# Reshaping a minibinder against a Ktedonobacterales nitroreductase

The starting design was a 65-residue helical minibinder that lay against a largely helical patch on a nitroreductase from Ktedonobacterales. Every structure and every effect on binding described here was computed with a model, and none was measured.

Target sequence: MFANRIRYFNKYVFNRVMLKFAGSSRSQFAVVRHVGRRSGKAYETPIIVLAQGDAFVIALTYGPKVDWYRNLVTAEHGTLLWQKKTYEIGKPESLDQAVALPLFPAFERFILQRSGVQDFVRVKSSIALPTSA

Starting binder: QQEEFDDEFTEEDFQQMAATMAVFYQYGGPKYREPARIFDDHFDSGQYRKAKEVFLEVIEKFEKQ

A model of the two together, with the target as the first chain:
Amino acid sequence: MFANRIRYFNKYVFNRVMLKFAGSSRSQFAVVRHVGRRSGKAYETPIIVLAQGDAFVIALTYGPKVDWYRNLVTAEHGTLLWQKKTYEIGKPESLDQAVALPLFPAFERFILQRSGVQDFVRVKSSIALPTSA
Amino acid sequence: QQEEFDDEFTEEDFQQMAATMAVFYQYGGPKYREPARIFDDHFDSGQYRKAKEVFLEVIEKFEKQ
């Protein structure tokens, strides 16, 4: 019983810890807002992204079978909150781990390596992403 | 059996713990840095029970603040 609760607790805690610290520094954490496929309830899920040109590179920390990503694939449209701004994002395109992982800064790369993340996607934003002036 | 650990944790579960501890190490400040390093030592040496114990202690403190 406790061990089963720890599995669910582990995911919940990670999300709380990420949300707690996401605004304390310039970080690559983003939030997707989505509706659960079975529950119909609204959720917010923190994700690790890299803004690159007119696109986000997104690490699929829990793989491609999670609700928010399946919703994105089906709708070919979604919404992503990053650095206090909301972005509309489009159809995801798969990106090899060998290409995607080195693009992330050292800290995010370390987390992704520890998490064993193998699935990455690229999504274009319909709104220009922040770039240096 | 439900209060027993290890049998219900996958490698992915421990990797998730490691990701959480990395966030604590990077952003949590001095009080979390040493426990996060101790977690990494246990995890990298395959001492998963000890790593889980460190993780749970850190989370308990995090939830109480």
């Amino acid at each position: 019983m406790f061990a089963n609760r720890i599995r669910y607790f582990n995911k919940y805690v990670f999300n709380r810890v990420m949300l707690k610290f996401a605004g304390s520094s310039r970080s690559q954490f983003a939030v997707v807002r989505h509706v659960g496929r079975r529950s119909g309830k609204a959720y917010e899920t923190p994700i690790i992204v890299l803004a690159q040109g007119d696109a986000f590179v997104i690490a699929l920390t829990y793989g491609p079978k999670v609700d928010w990503y399946r919703n994105l694939v089906t709708a070919e449209h979604g919404t992503l909150l990053w650095q206090k701004k909301t972005y509309e994002i489009g159809k995801p395109e798969s990106l090899d781990q060998a290409v995607a992982l080195p693009l992330f800064p050292a800290f995010e790369r370390f987390i992704l390596q520890r998490s064993g993340v193998q699935d990455f996607v690229r999504v274009k934003s319909s709104i220009a992403l922040p770039t240096s002036a | 059996q439900q209060e027993e650990f290890d049998d219900e944790f996958t490698e992915e579960d421990f990797q998730q713990m490691a990701a959480t501890m990395a966030v604590f190490y990077q952003y949590g400040g001095p009080k979390y840095r040493e426990p996060a390093r101790i977690f990494d030592d246990h995890f990298d040496s395959g001492q998963y029970r000890k790593a889980k114990e460190v993780f749970l202690e850190v989370i308990e403190k995090f939830e109480k603040q």

The binder's second helix supplied most of the contact, laying Ala19, Thr20, Ala22, Val23, Phe24 and Tyr27 across a hydrophobic surface formed by target Phe14, Val17, Phe21, Phe29, Phe107, Phe110 and Ile111. The fourth helix rested near target Val13 and Val17. Binder Asp13, Asp44 and Glu63 made salt bridges with target Arg7, Arg114 and Arg16, respectively.

A script chose the changes, and each variant was built on and compared with the best design so far, the template.

## T20P and D40E

Together, T20P and D40E were computed to be unfavorable. Binder Thr20 had rested on target Phe14 and Val17, while Asp40 had no lasting contact. The variant could not be placed reliably. Proline lacks a backbone NH and may have distorted the second helix, though its effect was not isolated.

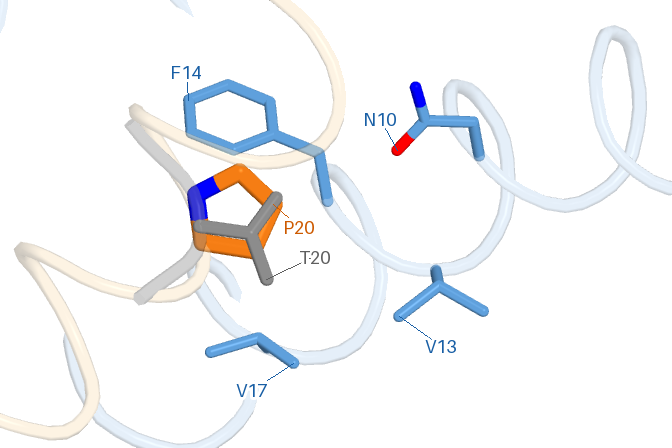
T20P laid onto the template's pose, with the old side chain gray, the new one orange, and target Asn10, Val13, Phe14 and Val17 blue. In every panel, a dashed line is a polar contact in that particular model; the description keeps to bonds found in a majority of the models.

## F43A, L56V and F62Y

Computed binding went down with F43A, L56V and F62Y. Binder Phe43 had lain against target Arg114, Leu56 had grazed Ile6, and Phe62 had covered Arg16, Val17 and Lys20. No dependable pose emerged. Shrinking two hydrophobic side chains could have loosened the binder's own packing.

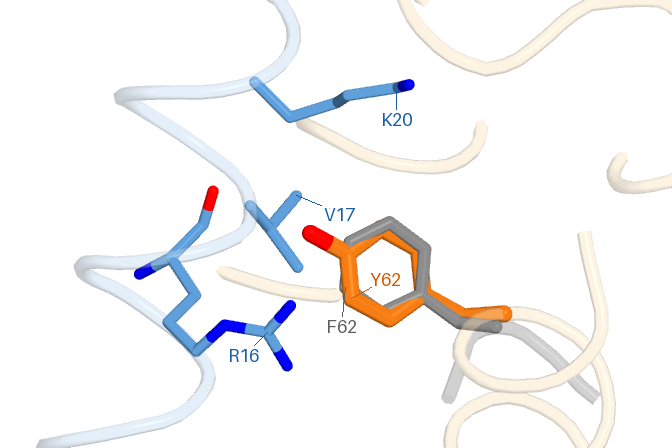
F62Y laid onto the template's pose, beside target Arg16, Val17 and Lys20.

## Y27F and D40N

The combination of Y27F and D40N was expected to hurt. Binder Tyr27 had sat among target Phe21, Phe29 and Phe107, and Asp40 had no regular partner. Phenylalanine preserved the ring, so the earlier contacts offered little explanation, and the new pose was uncertain.

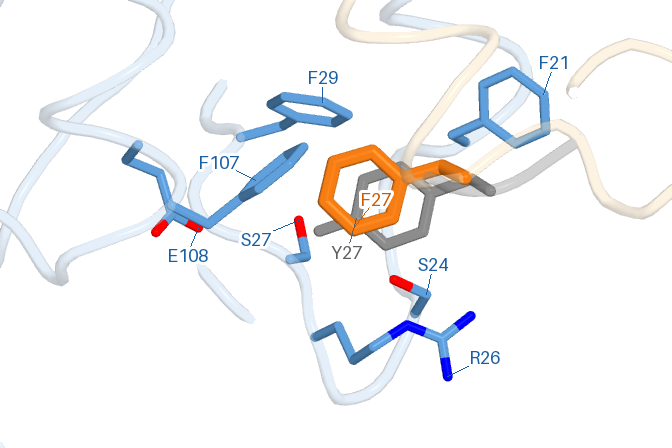
Y27F near target Phe21, Phe29 and Phe107.

## Q16L

On its own, Q16L was computed to be unfavorable. Binder Gln16 had touched target Asn10 and Phe14. Leucine would ordinarily suit an aromatic neighbor, but the model found no convincing placement, leaving the reason open.

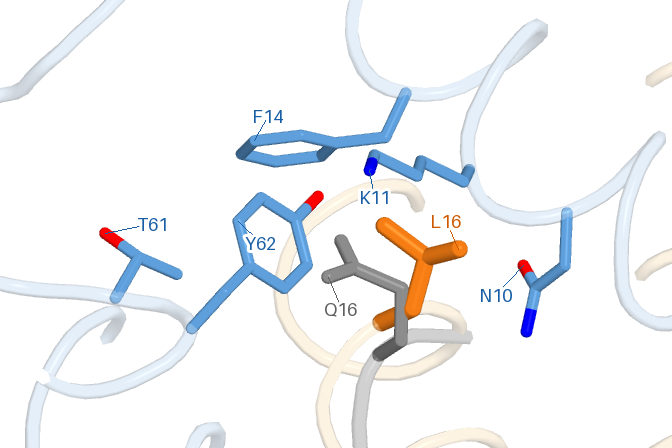
Q16L laid onto the template's pose, near target Asn10, Lys11 and Phe14.

## D13Q and A22W

With D13Q and A22W, computed binding fell. Binder Asp13 had formed a salt bridge with target Arg7 and a backbone hydrogen bond to Asn10, while Ala22 had nestled against Phe110. The pose became unreliable, perhaps through the lost charge, the bulk of tryptophan, or both.

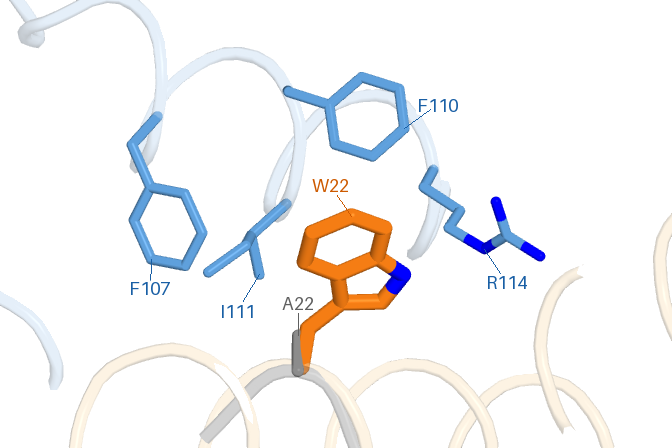
A22W beside target Phe107, Phe110, Ile111 and Arg114.

## F24L

F24L sent computed binding sharply up and became the template. Binder Phe24 had contacted target Val17 and Phe21, whereas leucine kept only Val17. Elsewhere, binder Gln15 gained a hydrogen bond to target Arg114, Val23 reached Ile111, and Tyr27 reached Ser27. The smaller side chain may have let the whole helix settle more closely.

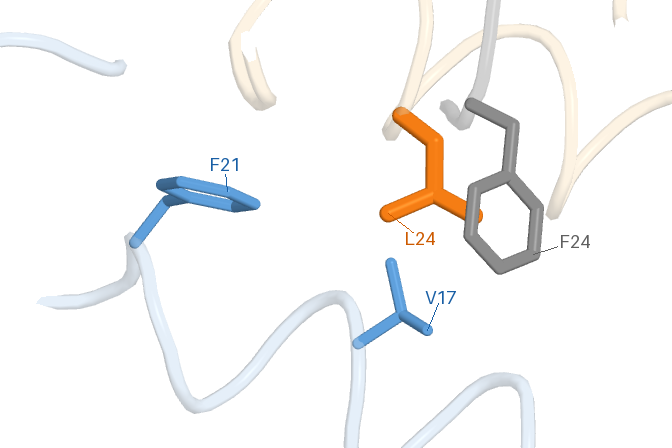
F24L beside target Val17 and Phe21.

## A19E

A19E was expected to hurt badly. Binder Ala19 had pressed its methyl group against target Phe14, and with glutamate no trustworthy pose remained. A longer, charged side chain was probably hard to accommodate in so close and hydrophobic a spot.

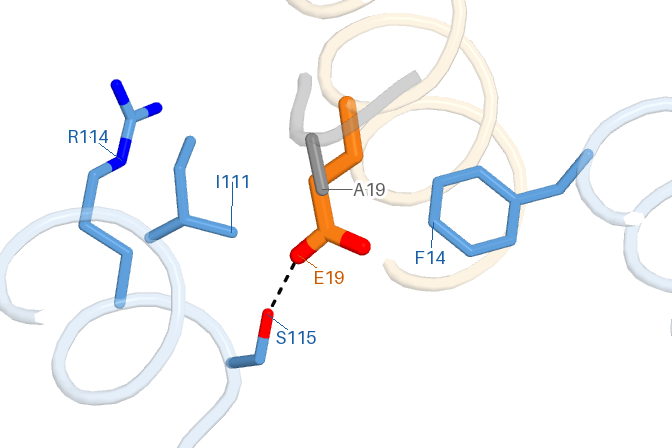
A19E among target Phe14, Ile111, Arg114 and Ser115.

## Q16L and Q26R

Paired, Q16L and Q26R were computed to be favorable, and both entered the template. Binder Leu16 kept glutamine's contacts with target Asn10 and Phe14 and added Lys11 and Ser115. Binder Arg26 lay against target Phe107, as glutamine had, while Glu63 lost some packing against target Arg16.

Leucine's broader reach and arginine's suitability for an aromatic face were both plausible contributors. Since Q16L alone had lowered computed binding earlier, the difference could have come from Arg26, from the Leu24 background, or from both.

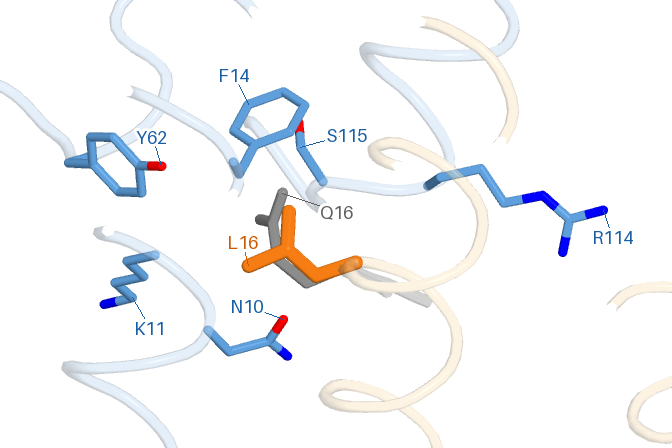
Q16L near target Asn10, Lys11, Phe14 and Ser115.

## A18Q

A18Q left computed binding about level and was not kept. Binder Ala18 had sat against target Arg114, and glutamine only brushed Arg114 and Phe110. Binder Gln15 lost its hydrogen bond to target Arg114 as Glu63 regained packing on Arg16, so gains and losses may have cancelled.

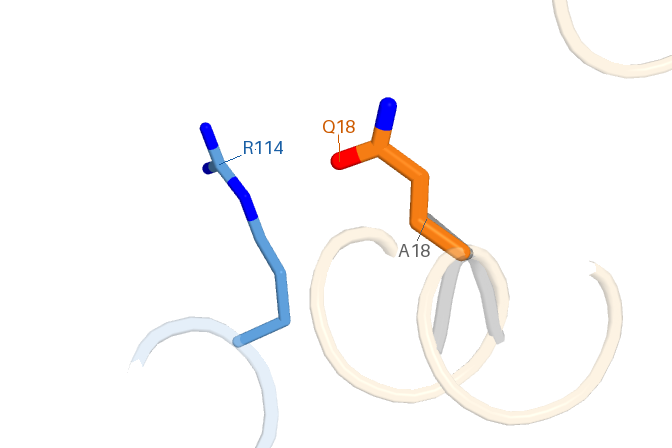
A18Q beside target Arg114.

## E63F

Computed binding dropped steeply with E63F. Binder Glu63 had made a salt bridge with target Arg16, and phenylalanine found no lasting partner. The binder shifted, losing Asp13's bonds to target Arg7 and Asn10 and Gln15's hydrogen bond to Arg114. This peripheral charge pair seemed to help hold the whole binder in register.

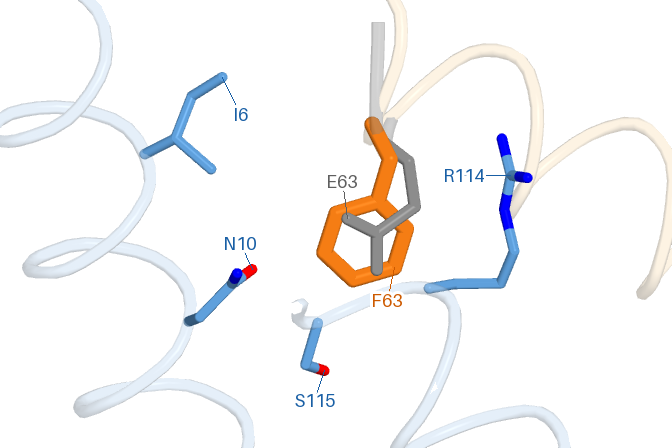
E63F with the earlier binder laid onto the new pose, showing target Ile6, Asn10, Arg114 and Ser115.

## D7E, A18Q and V23M

Taken together, D7E, A18Q and V23M were computed to be roughly neutral, so the template stood. Binder position 7 stayed without a steady contact, and Gln18 hydrogen-bonded to target Arg114. Binder Met23 kept valine's contacts with target Val17, Phe29 and Ile111, trading Phe21 for Phe14 and Met18. Possibly offsetting this, binder Gln15 lost its bond to target Arg114 and Thr20 left Phe14.

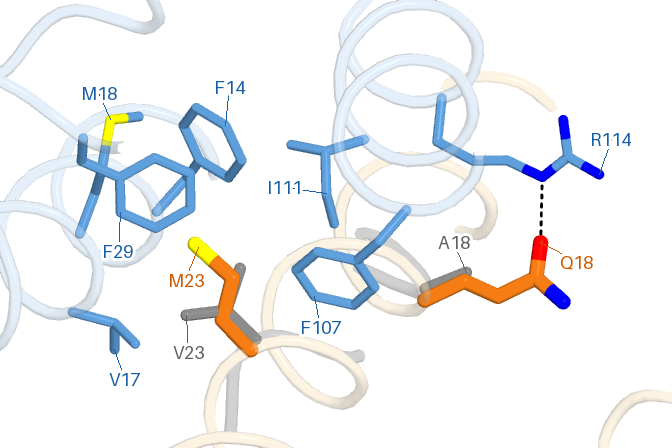
V23M and A18Q with target Phe14, Val17, Met18, Phe29, Ile111 and Arg114.

## D6N and A19S

D6N with A19S was computed to be strongly unfavorable. Binder Asp6 had only skimmed target Phe2 and Ile6, and asparagine held no contact. Binder Ser19 kept target Phe14 but lost alanine's contact with Ile111, while binder Gln15, Leu16 and Ala22 also gave up packing. A hydroxyl on this hydrophobic surface was the likelier cause, though the changes were not separated.

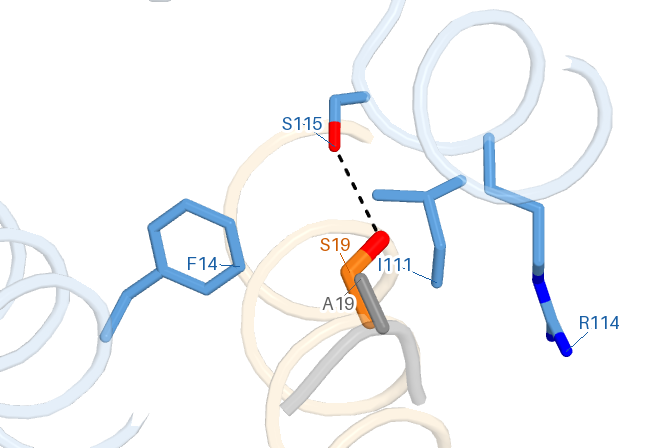
A19S near target Phe14, Ile111, Arg114 and Ser115.

## A19L

A19L, too, was expected to hurt considerably. Binder Leu19 touched target Phe14 and Ile111 just as alanine had, and Met17 gained a contact with target Asn10. However, binder Gln15 came away from target Arg114, and Leu16 from Ser115. The extra bulk probably propped the helix up. Considered alongside glutamate and serine, leucine suggested that this position needed to be both small and nonpolar.

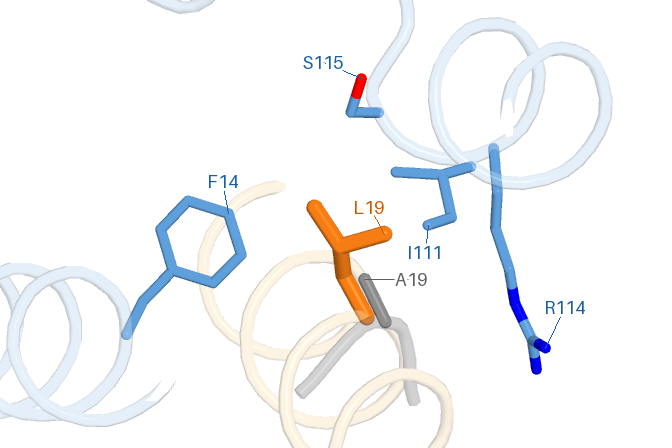
A19L among target Phe14, Ile111, Arg114 and Ser115.

## A18Q, M21L and V23M

Computed binding rose with A18Q, M21L and V23M, and all three were carried forward. Binder Gln18 lay against target Phe110 and hydrogen-bonded to Arg114, whose bond to binder Gln15 was lost. Binder Met23 gave up target Phe21 but spread across Phe14, Val17, Met18, Phe29, Phe107 and Ile111, as a flexible hydrophobic chain can. Binder Ala22 gained target Phe107, while Phe62 lost Arg16.

Neither methionine nor leucine at binder position 21 held a target contact. Because A18Q and V23M had been neutral alongside D7E, Leu21 may have helped indirectly through the binder's own packing, but it was never tested alone.

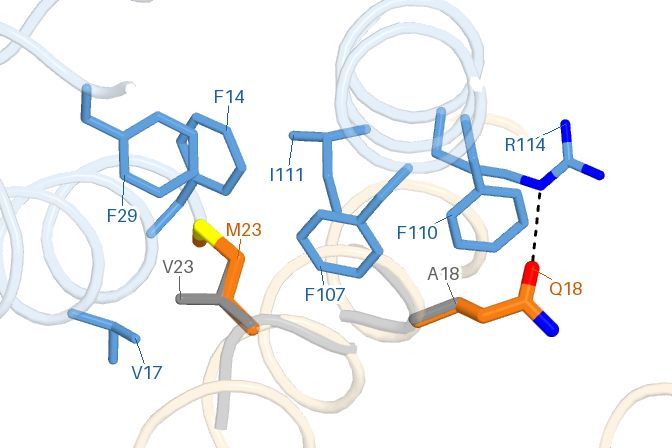
V23M and A18Q with target Phe14, Val17, Phe29, Phe107, Phe110, Ile111 and Arg114.

## Q15Y, L16W and I59M

The trio Q15Y, L16W and I59M drove computed binding far down. Binder Tyr15 still lay on target Arg114, Trp16 lost leucine's contact with Lys11, and Met59 exchanged Phe9 for Val17 while keeping Val13. Binder Tyr27 gained a hydrogen bond to target Glu108, but Asp13 lost its salt bridge with Arg7 and Gln18 left Phe110. Adjacent large rings may have displaced the helix.

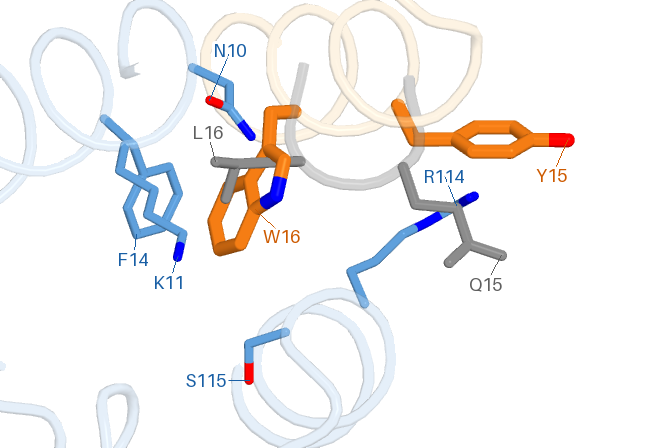
L16W and Q15Y near target Asn10, Lys11, Phe14, Arg114 and Ser115.

## E12D and T20K

E12D and T20K were jointly expected to hurt severely. Binder Glu12 had only grazed target Arg114, whereas Thr20 had sat on Phe14 and Val17. The model could not settle on a pose. Lysine plausibly brought too much length and charge to this hydrophobic contact, although E12D could have contributed.

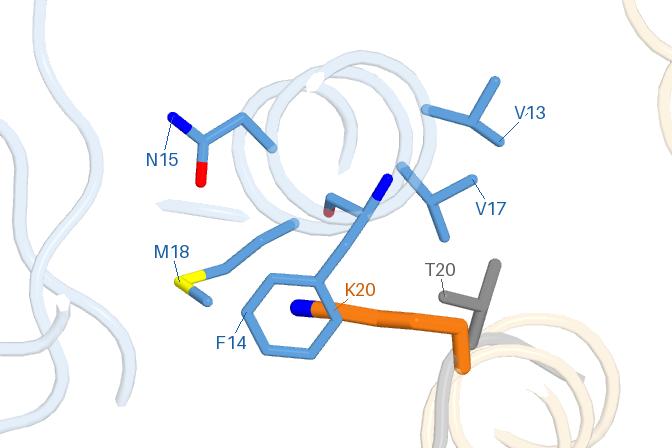
T20K laid onto the template's pose, near target Val13, Phe14, Val17 and Met18.

## E12Q and F55V

A large fall in computed binding followed E12Q and F55V. Binder Glu12 had lightly touched target Arg114, and Phe55 had skimmed Asn10 and Val13. Such faint contacts hardly explained why the pose became unreliable. Losing a charge near a basic surface, or a ring that supported the binder's fold, might have mattered.

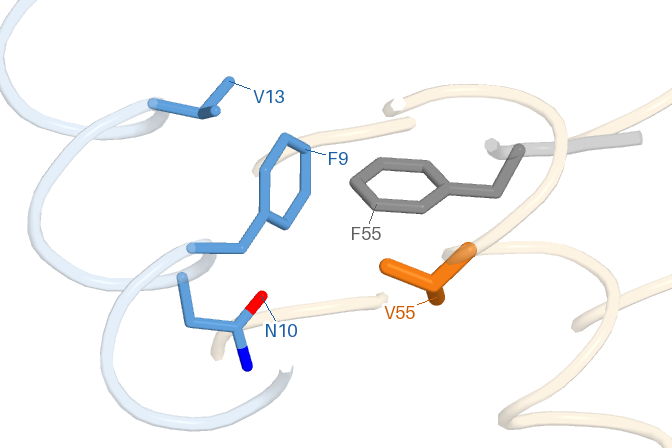
F55V near target Phe9, Asn10 and Val13.

## Y27F and E63L

Y27F with E63L was computed to be unfavorable. Binder Phe27 retained target Phe21, Ser27, Phe29 and Phe107, but lost tyrosine's packing and backbone hydrogen bond with target Arg26. Binder Leu63 could not replace the salt bridge to target Arg16, although Phe62 regained contact there. Each change removed a polar link, and either could have accounted for the decline.

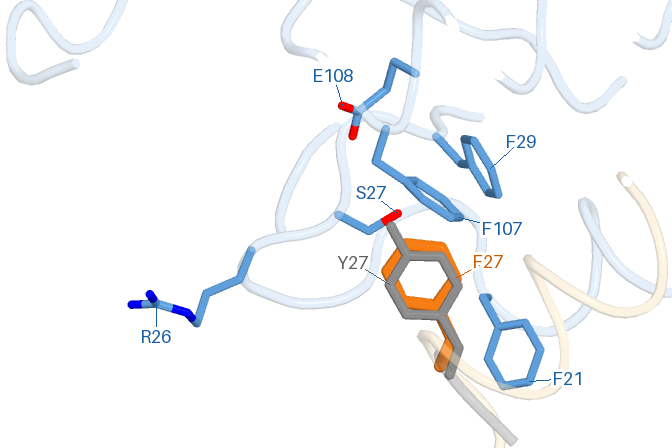
Y27F among target Phe21, Arg26, Ser27, Phe29 and Phe107.

## The resulting design

The best design overall carried Q16L, A18Q, M21L, V23M, F24L and Q26R. Its computed binding was far above that of the start, and its interface was predicted with confidence.

Final binder: QQEEFDDEFTEEDFQLMQATLAMLYRYGGPKYREPARIFDDHFDSGQYRKAKEVFLEVIEKFEKQ

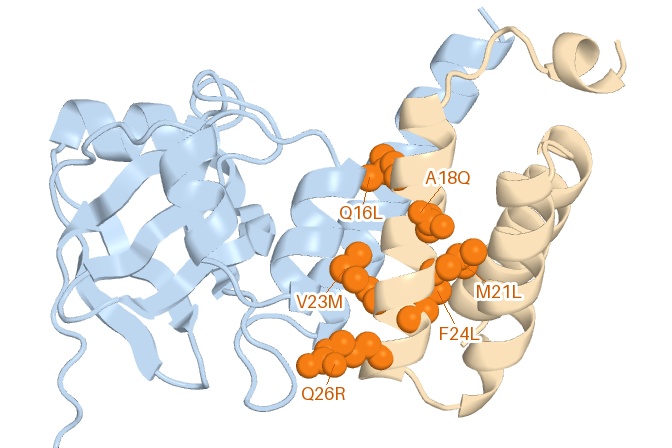
The whole final complex, with the target pale blue, the binder pale orange, and side chains that differ from the start as orange spheres.

## What this target wanted from a binder

The predictions favored a helix seated closely on the hydrophobic surface around target Phe14, Val17, Phe107 and Ile111. On the binder, the clearest preferences were alanine at position 19 and leucine over phenylalanine at 24. Compact Thr20 and Ala22 stayed in place, while Leu16, flexible Met23 and Arg26 extended over the surface, though those three were favored only in combinations.

Around that center, the predictions favored polar anchors: binder Asp13 at target Arg7, Glu63 at target Arg16, Gln18 at target Arg114, and Tyr27 among the aromatic rings by target Arg26. Of these, only Glu63 was shown to matter by a single change. Binder Ile59 and Phe62 supplied hydrophobic support along target Val13 and Val17.

The things to avoid, by these predictions, were bulk or polarity at binder position 19 and a hydrophobic replacement for Glu63. Less certainly, they included proline or lysine at 20, large rings at 15, 16 or 22, and trimming the binder's Phe43 or Phe55.